Researcher: The target is a bacterial TfoX N-terminal domain-containing protein, with this sequence: MTHSEILADRIRQALAHLFSVKEQKMIGGHSFMVNGKLCVGVYGSGDMLLRCDPKETDELLTRKGARWAEMNGKPMAKGWVLISSEGLTSQKDFDDWIGVALDFNRKRSQ

The starting minibinder is: DEIDADDFEEAFIKLYTNGELLSIIQKLKKVTSIEEAKRLFKELKKVMKKLKMSPAADVYKEYMMNEVFKRIKKQQ

In silico complex, binder last:
């Protein structure tokens, strides 16, 4: 399995307790939609891309492996974070990132 | 200028849920010719214009173009 496929499988397992999850293979990535909204995905060769509260983006970017999200060299507005493999090596760090994405997804779904 | 987060999400969702857009996307996933890929992206742009999609959709279309062209060149 590629690094991207391994990460997608980790995410799938982390979201397995939820009912409204839809996976979508996309050009350049693999997305997980929760309750009809983008939640988290695999981007490029194995980075995690997630939706988050725009007000929390600056703090999240201070964490290991977190980077400002870009699309084709253009920066995305606050509300997205890109996390490299270095930020996902420990299970605790991975679970924390999933928690960030799910917390925001739950806020948007109310 | 930054790409609006909600506009980008909406464009992404539409590209993968609208039947006409998705049909073109599925062909782009399999295309092996640069020339055919260019034709498919022109077709995609026409449908995006017909649907009056946000400028964020154009940024994502260009990202897809780069990924598709990279894939094809690696297969050569």

Modeller: All the structures and binding outcomes here are computed predictions, not measurements.

Researcher: What does E9W+V68I do to the binder?

Modeller: It is expected to reduce affinity. Binder E9, in helix 1, forms salt bridges with target R51 and R108 and hydrogen-bonds to the backbone of L38. Tryptophan trades these for packing on target M33, G36 and K37, and the bridge from binder D6 to R51 goes too. Binder I68 meets target I27 just as valine does, so the lost charge pairing is the likelier cause.

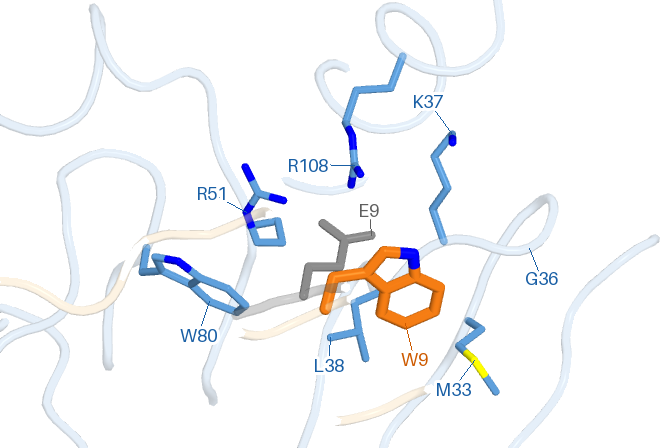
E9W near target L38, R51 and R108, with the old side chain gray, the new one orange and target residues blue. Here and below, any dashes link polar atoms that lie close in one sampled model; the text follows the consensus of the predictions, so the two can differ.

Researcher: What about F12W+Y60F+Y63V?

Modeller: This is predicted to be tolerated, with no real gain, so the baseline stays. Binder F12 lies against target M26, S31 and L38, and tryptophan also reaches L49, M71 and W80. In binder helix 4, F60 still meets target M71, but V63 gives up tyrosine's hydrogen bond to the G28 backbone. Binder I3 loses contacts too, so gains and losses may cancel.

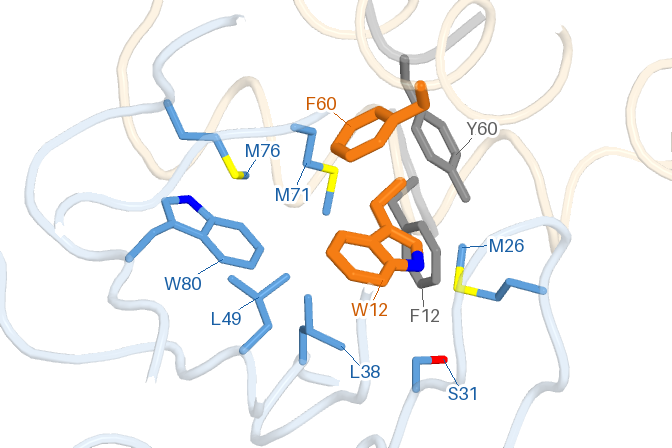
F12W and Y60F with target M26, L38, M71 and W80.

Researcher: And E9L+K29N+E62Y?

Modeller: The calculation disfavors it. Binder L9 rests on target L38, R51 and W80, but a hydrocarbon side chain cannot replace glutamate's salt bridges or hydrogen bond. In binder helix 2, N29 loses lysine's bond to the target K25 backbone and only grazes I27. Position 62 hardly meets the target either way. Lost polar contacts plausibly explain the drop.

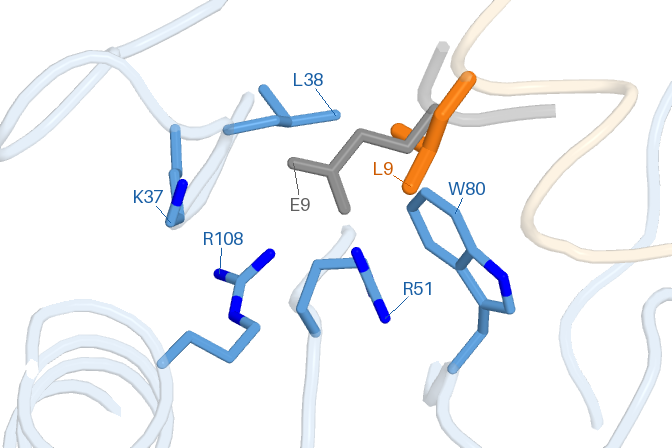
E9L beside target L38, R51, W80 and R108.

Researcher: How does Y63N+M64V fare?

Modeller: Affinity is expected to fall. Binder Y63 lies across target G28, Y43 and M71. Asparagine hydrogen-bonds to Y43 but no longer reaches G28. Binder V64 keeps contact with target I27, while binder L28 loses it. Shortening both side chains may leave this target loop less well covered.

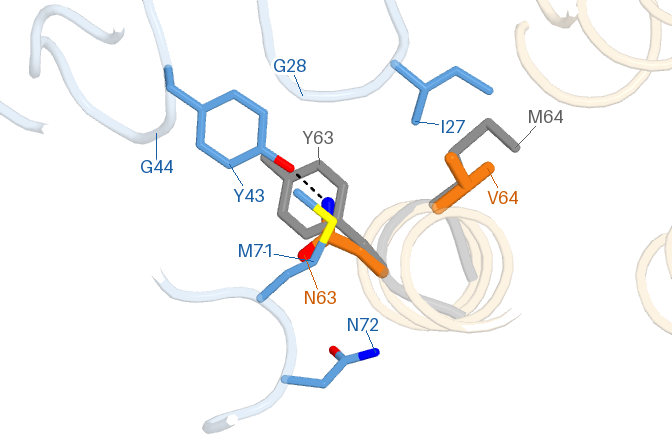
Y63N and M64V with target I27, G28, Y43 and M71.

Researcher: What happens with A5L+I13T?

Modeller: The pair is predicted to be damaging. Binder A5 sits against target W80, and leucine extends to R51, M76, A77 and G79, but the bridge from binder D6 to R51 disappears. The smaller, more polar binder T13 almost lets go of target M33. Either loss could outweigh the added packing.

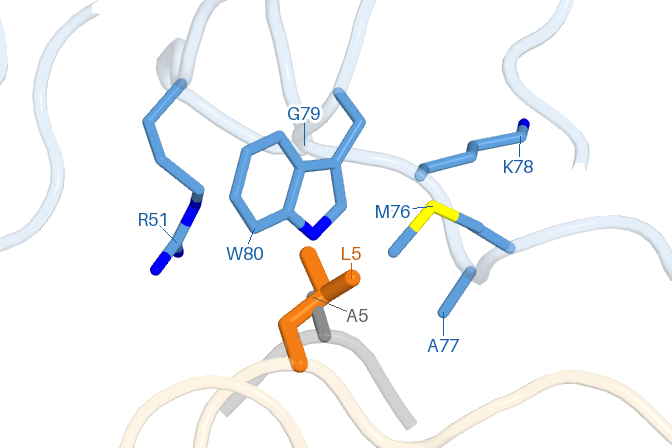
A5L among target R51, M76, A77 and W80.

Researcher: What is the prediction for E9K+F12Y?

Modeller: A large reduction in affinity is expected. The binder has no reliably predicted placement, so there are no new contacts to read. Lysine would put a positive charge where binder E9 pairs with target R51 and R108, a plausible cause, though the hydroxyl added at binder position 12 could also contribute.

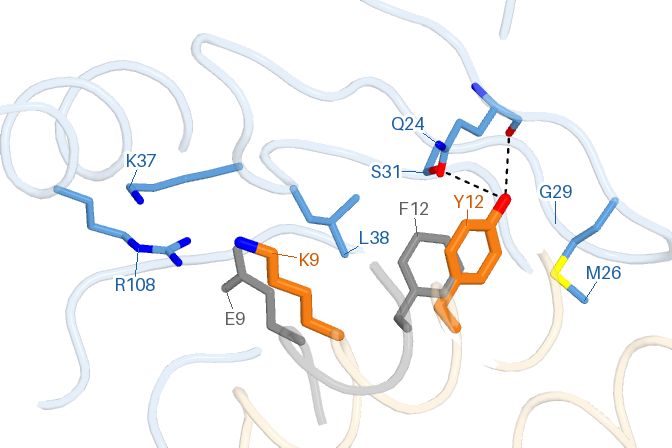
E9K and F12Y with target M26, S31, L38 and R108.

Researcher: And E10K+F12H+K29E?

Modeller: These swaps are predicted to be tolerated, and the baseline is unchanged. Binder position 10 makes no lasting target contact with either charge. Binder H12 keeps target M26 and L38 and hydrogen-bonds to S31. Binder E29 stays on target I27 but loses M26 and the bond to K25, which suggests that bond is dispensable.

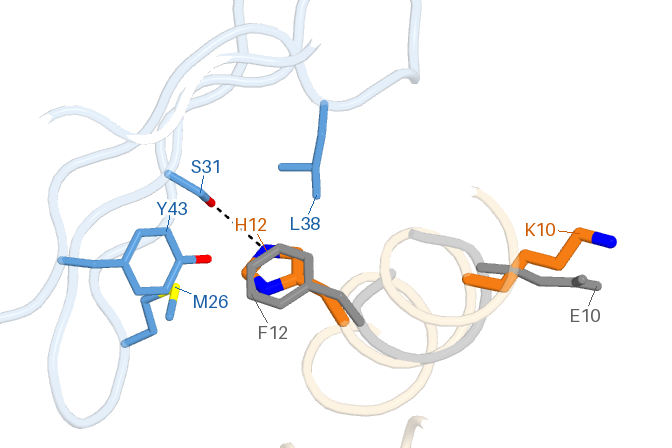
F12H and E10K with target M26, S31 and L38.

Researcher: What does E2T+A5Y+F8Y give?

Modeller: It is disfavored by the calculation. Binder T2 loses target A77, and binder Y5 reaches toward target P54. Binder F8 nestles among target M71, M76 and W80, a greasy patch suited to a nonpolar ring, and tyrosine loses M71. Binder I3 also loses its backbone hydrogen bond to target P75 and its packing on K74 and M76, so the binder's N-terminal loop may be dislodged.

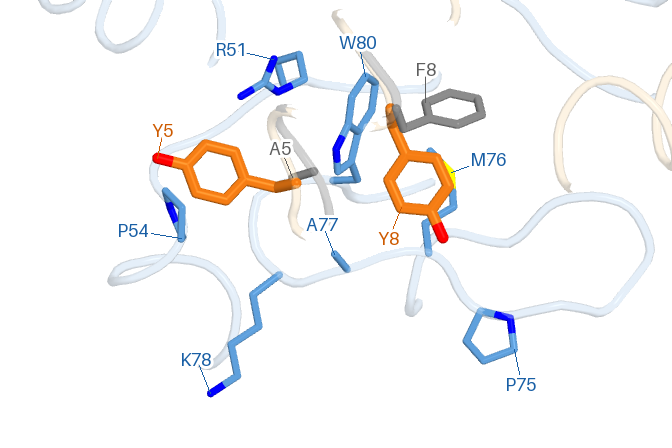
A5Y and F8Y near target P54, M76 and W80.

Researcher: How about D6P+L28N?

Modeller: That is predicted to be severely damaging. Proline removes the salt bridge from binder D6 to target R51 and, lacking a backbone NH, might disturb helix 1. At binder position 28, polar asparagine barely reaches target I27, which leucine packs against. The trial cannot separate these losses.

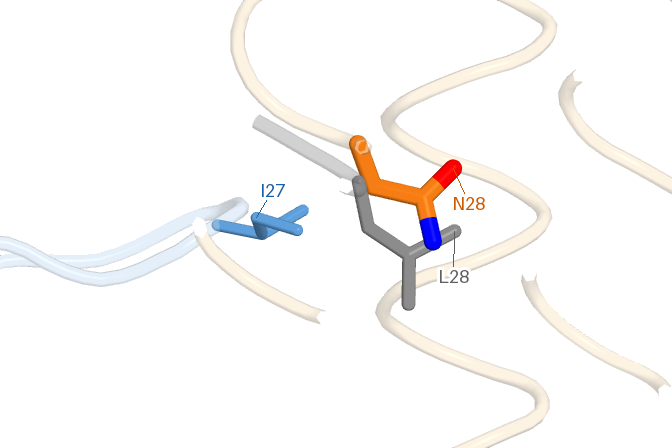
L28N beside target I27.

Researcher: What comes of I3L+A5W+F8Y?

Modeller: The combination is expected to reduce affinity. Binder I3 pairs its backbone with target P75 and A77, whereas L3 only brushes A77. Binder W5 spreads over target R51, P54, F104 and R108, but the bridge from binder D6 is lost, and binder Y8 again misses target M71. New surface apparently does not repay these losses.

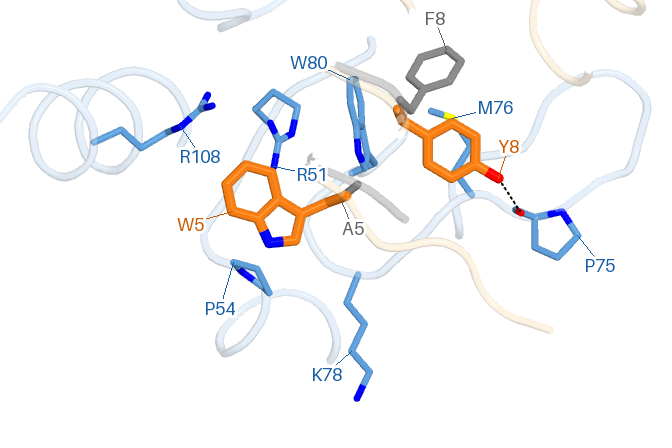
A5W and F8Y with target R51, P54, M76, W80 and R108.

Researcher: And D6W+Y16T?

Modeller: The calculation disfavors this pair. Binder W6 merely skims target R51, F104 and R108, with no charge to replace aspartate's salt bridge. Binder Y16 covers Q24 and M26 on a target strand, and the shorter threonine keeps only M26. Both swaps remove contacts, so either may be responsible.

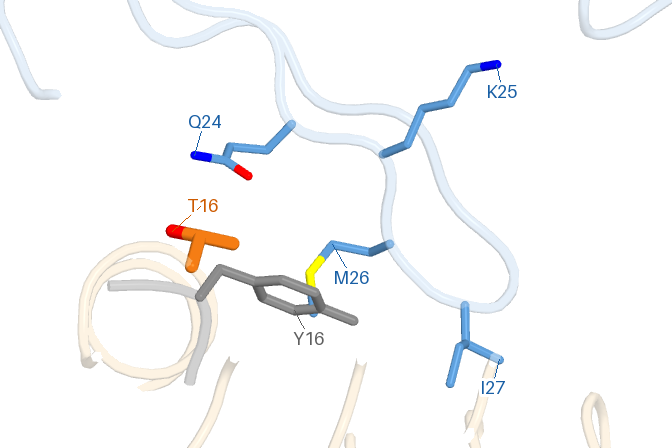
Y16T beside target Q24 and M26.

Researcher: What about F8Y+E9K+Y60A?

Modeller: Affinity is expected to drop sharply. Binder K9 sits close to target R51 and R108, replacing attraction with like charges. Binder A60 is too short to reach target M71, while binder Y8 keeps phenylalanine's partners this time. Both trials containing E9K fare very poorly, which points to repulsion, though neither tests it alone.

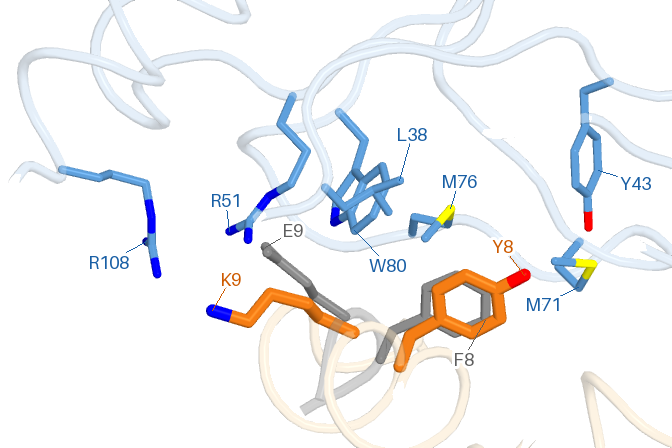
E9K and F8Y with target R51, M71, W80 and R108.

Researcher: How does E2K+F8V+Y16W compare?

Modeller: It is predicted to be damaging. Binder K2 adds target W68 and P75, and binder W16 adds target S31 and M33. However, the smaller binder V8 loses target M71, and binder I3 slips off target K74 and M76. Poorer filling of that hydrophobic patch may outweigh the additions.

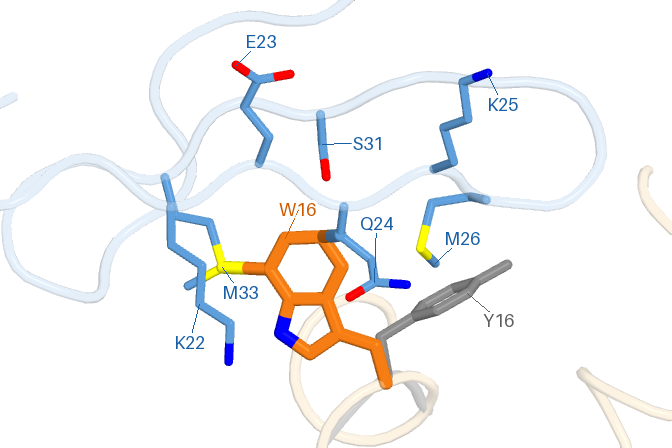
Y16W against target Q24, M26, S31 and M33.

Researcher: What does E2Y+Y60I do?

Modeller: It is expected to enhance affinity and becomes the baseline. Binder E2 packs only on target A77, whereas tyrosine lies across W68, P75, M76 and A77, largely nonpolar residues that suit an aromatic ring. Binder I60 preserves contact with target M71. Binder I13 also gains target L38, while binder L28 leaves target I27. The broader packing at position 2 is a likely explanation, but the swaps are not separated.

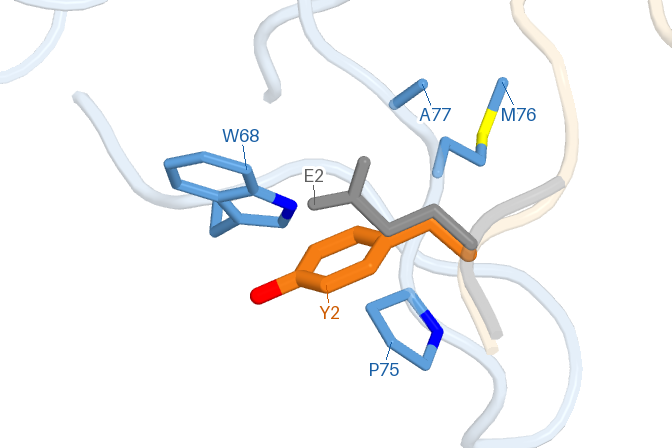
E2Y with target W68, P75, M76 and A77.

Researcher: On that baseline, what about E62G+N66K?

Modeller: The prediction is that they are tolerated, with no clear benefit, so neither is kept. Binder position 62 only grazes target N72 before and after. Binder K66 retains asparagine's hydrogen bond to N72 and adds packing, and binder Y63 gains a bond to the target G44 backbone. Those additions seem to count for little.

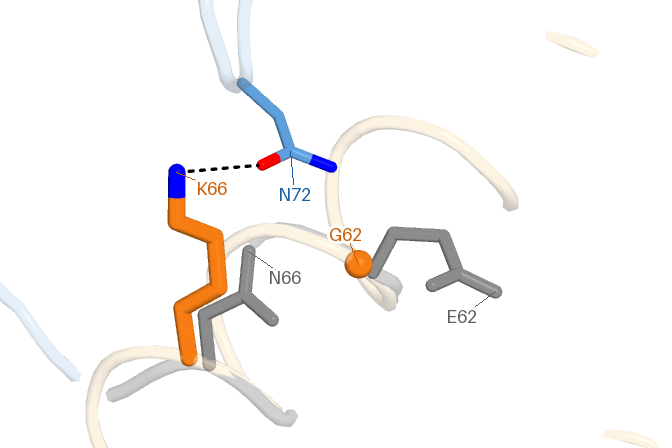
N66K and E62G near target N72.

Researcher: And A5K+I13Y+Y63W?

Modeller: This trial is strongly disfavored by the calculation. Binder Y13 adds a hydrogen bond to the target L38 backbone, and binder W63 extends its packing to target G44 and N72. Binder K5 loses alanine's backbone bond with target W80 and lies against R51 and P54. A positive charge beside arginine may be costly, but the contacts do not fully explain so large a drop.

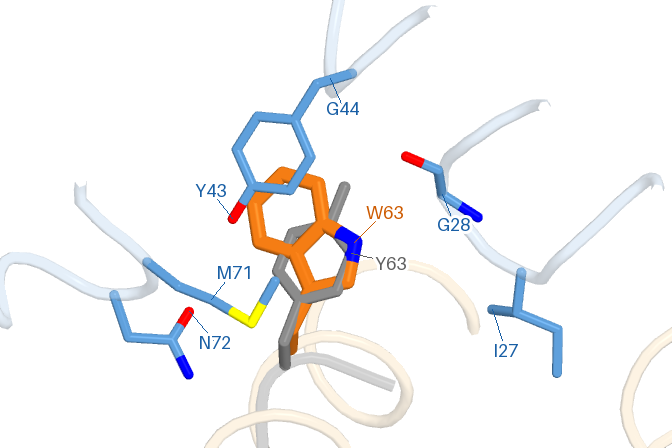
Y63W among target G28, Y43, G44, M71 and N72.

Researcher: What is the outcome of F12V+K29E+E62G?

Modeller: It is predicted to be advantageous, and all three swaps enter the baseline. Binder V12 keeps target M26 and L38 but loses S31. Binder E29 stays on target I27 without the bond to K25, and binder G62 still hardly meets target N72. These contacts do not account for the gain. K29E and E62G each appear earlier in neutral combinations, which hints at valine without isolating it.

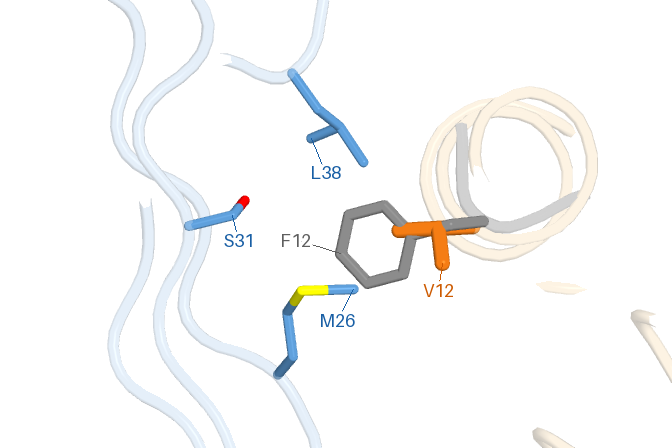
F12V beside target M26, S31 and L38.

Researcher: How about E9Q+N66H?

Modeller: They are expected to reduce affinity, so the baseline stands. Binder Q9 has nearly glutamate's shape and keeps the bond to the target L38 backbone, but it forms no salt bridge with R51 or R108, although binder D6 picks up R108. This suggests the charge itself matters. Binder H66 also loses the hydrogen bond to target N72 and may share the blame.

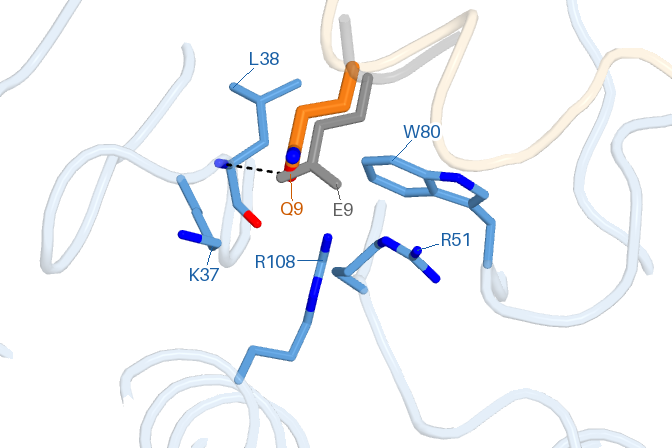
E9Q with target L38, R51 and R108.

Researcher: And L21S+V59T?

Modeller: Both together are predicted to be tolerated, making little difference, and are not carried forward. Binder position 21 has no steady target partner as leucine or serine. Binder T59, similar in shape to valine, keeps target M71 and loses K74, apparently at little cost.

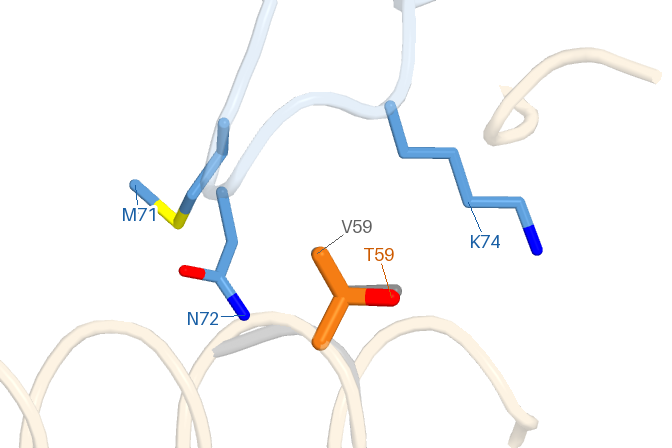
V59T near target M71 and K74.

Researcher: Which design is best overall?

Modeller: It is the one carrying E2Y+F12V+K29E+Y60I+E62G. The calculation favors it greatly over the start and is confident of its interface. Its sequence is: DYIDADDFEEAVIKLYTNGELLSIIQKLEKVTSIEEAKRLFKELKKVMKKLKMSPAADVIKGYMMNEVFKRIKKQQ

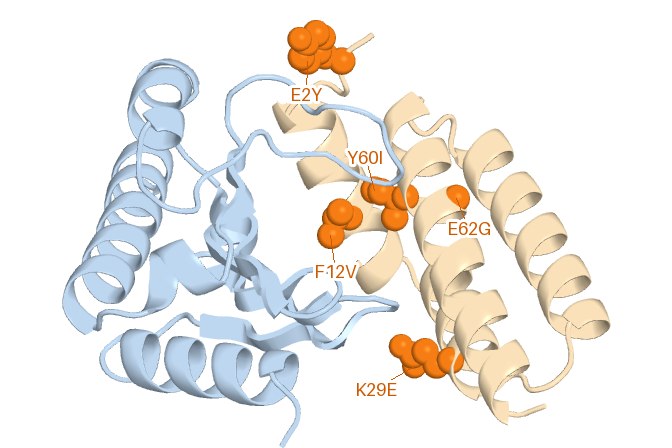
The final complex, with the target pale blue, the binder pale orange and side chains that differ from the start as orange spheres.

Researcher: So what does this target want from a binder?

Modeller: The predictions favor acidic side chains facing target R51 and R108: glutamate at binder position 9 and aspartate at 6. Every trial replacing either is disfavored, though always alongside other swaps.

Nonpolar packing surrounds those charges. The calculation favors binder F8 against target M71, M76 and W80, with Y2 and I3 along the target loop around P75, and a small alanine at 5. Binder V12, I13 and Y16 cover the target strands bearing M26, M33 and L38. Position 12 is accommodating, as tryptophan and histidine also appear in tolerated combinations.

From its other helices, the preferred binder surrounds target I27 with I25, M64 and V68, sets I60 against target M71, and hydrogen-bonds to the target G28 backbone through Y63, although valine there is tolerated in one combination.

The predictions argue against lysine near the target's arginines, proline at binder position 6, bulk at 5, and tyrosine or valine at 8. They also caution against judging a swap by added contacts alone, since larger side chains often gain partners while established salt bridges or backbone hydrogen bonds are lost.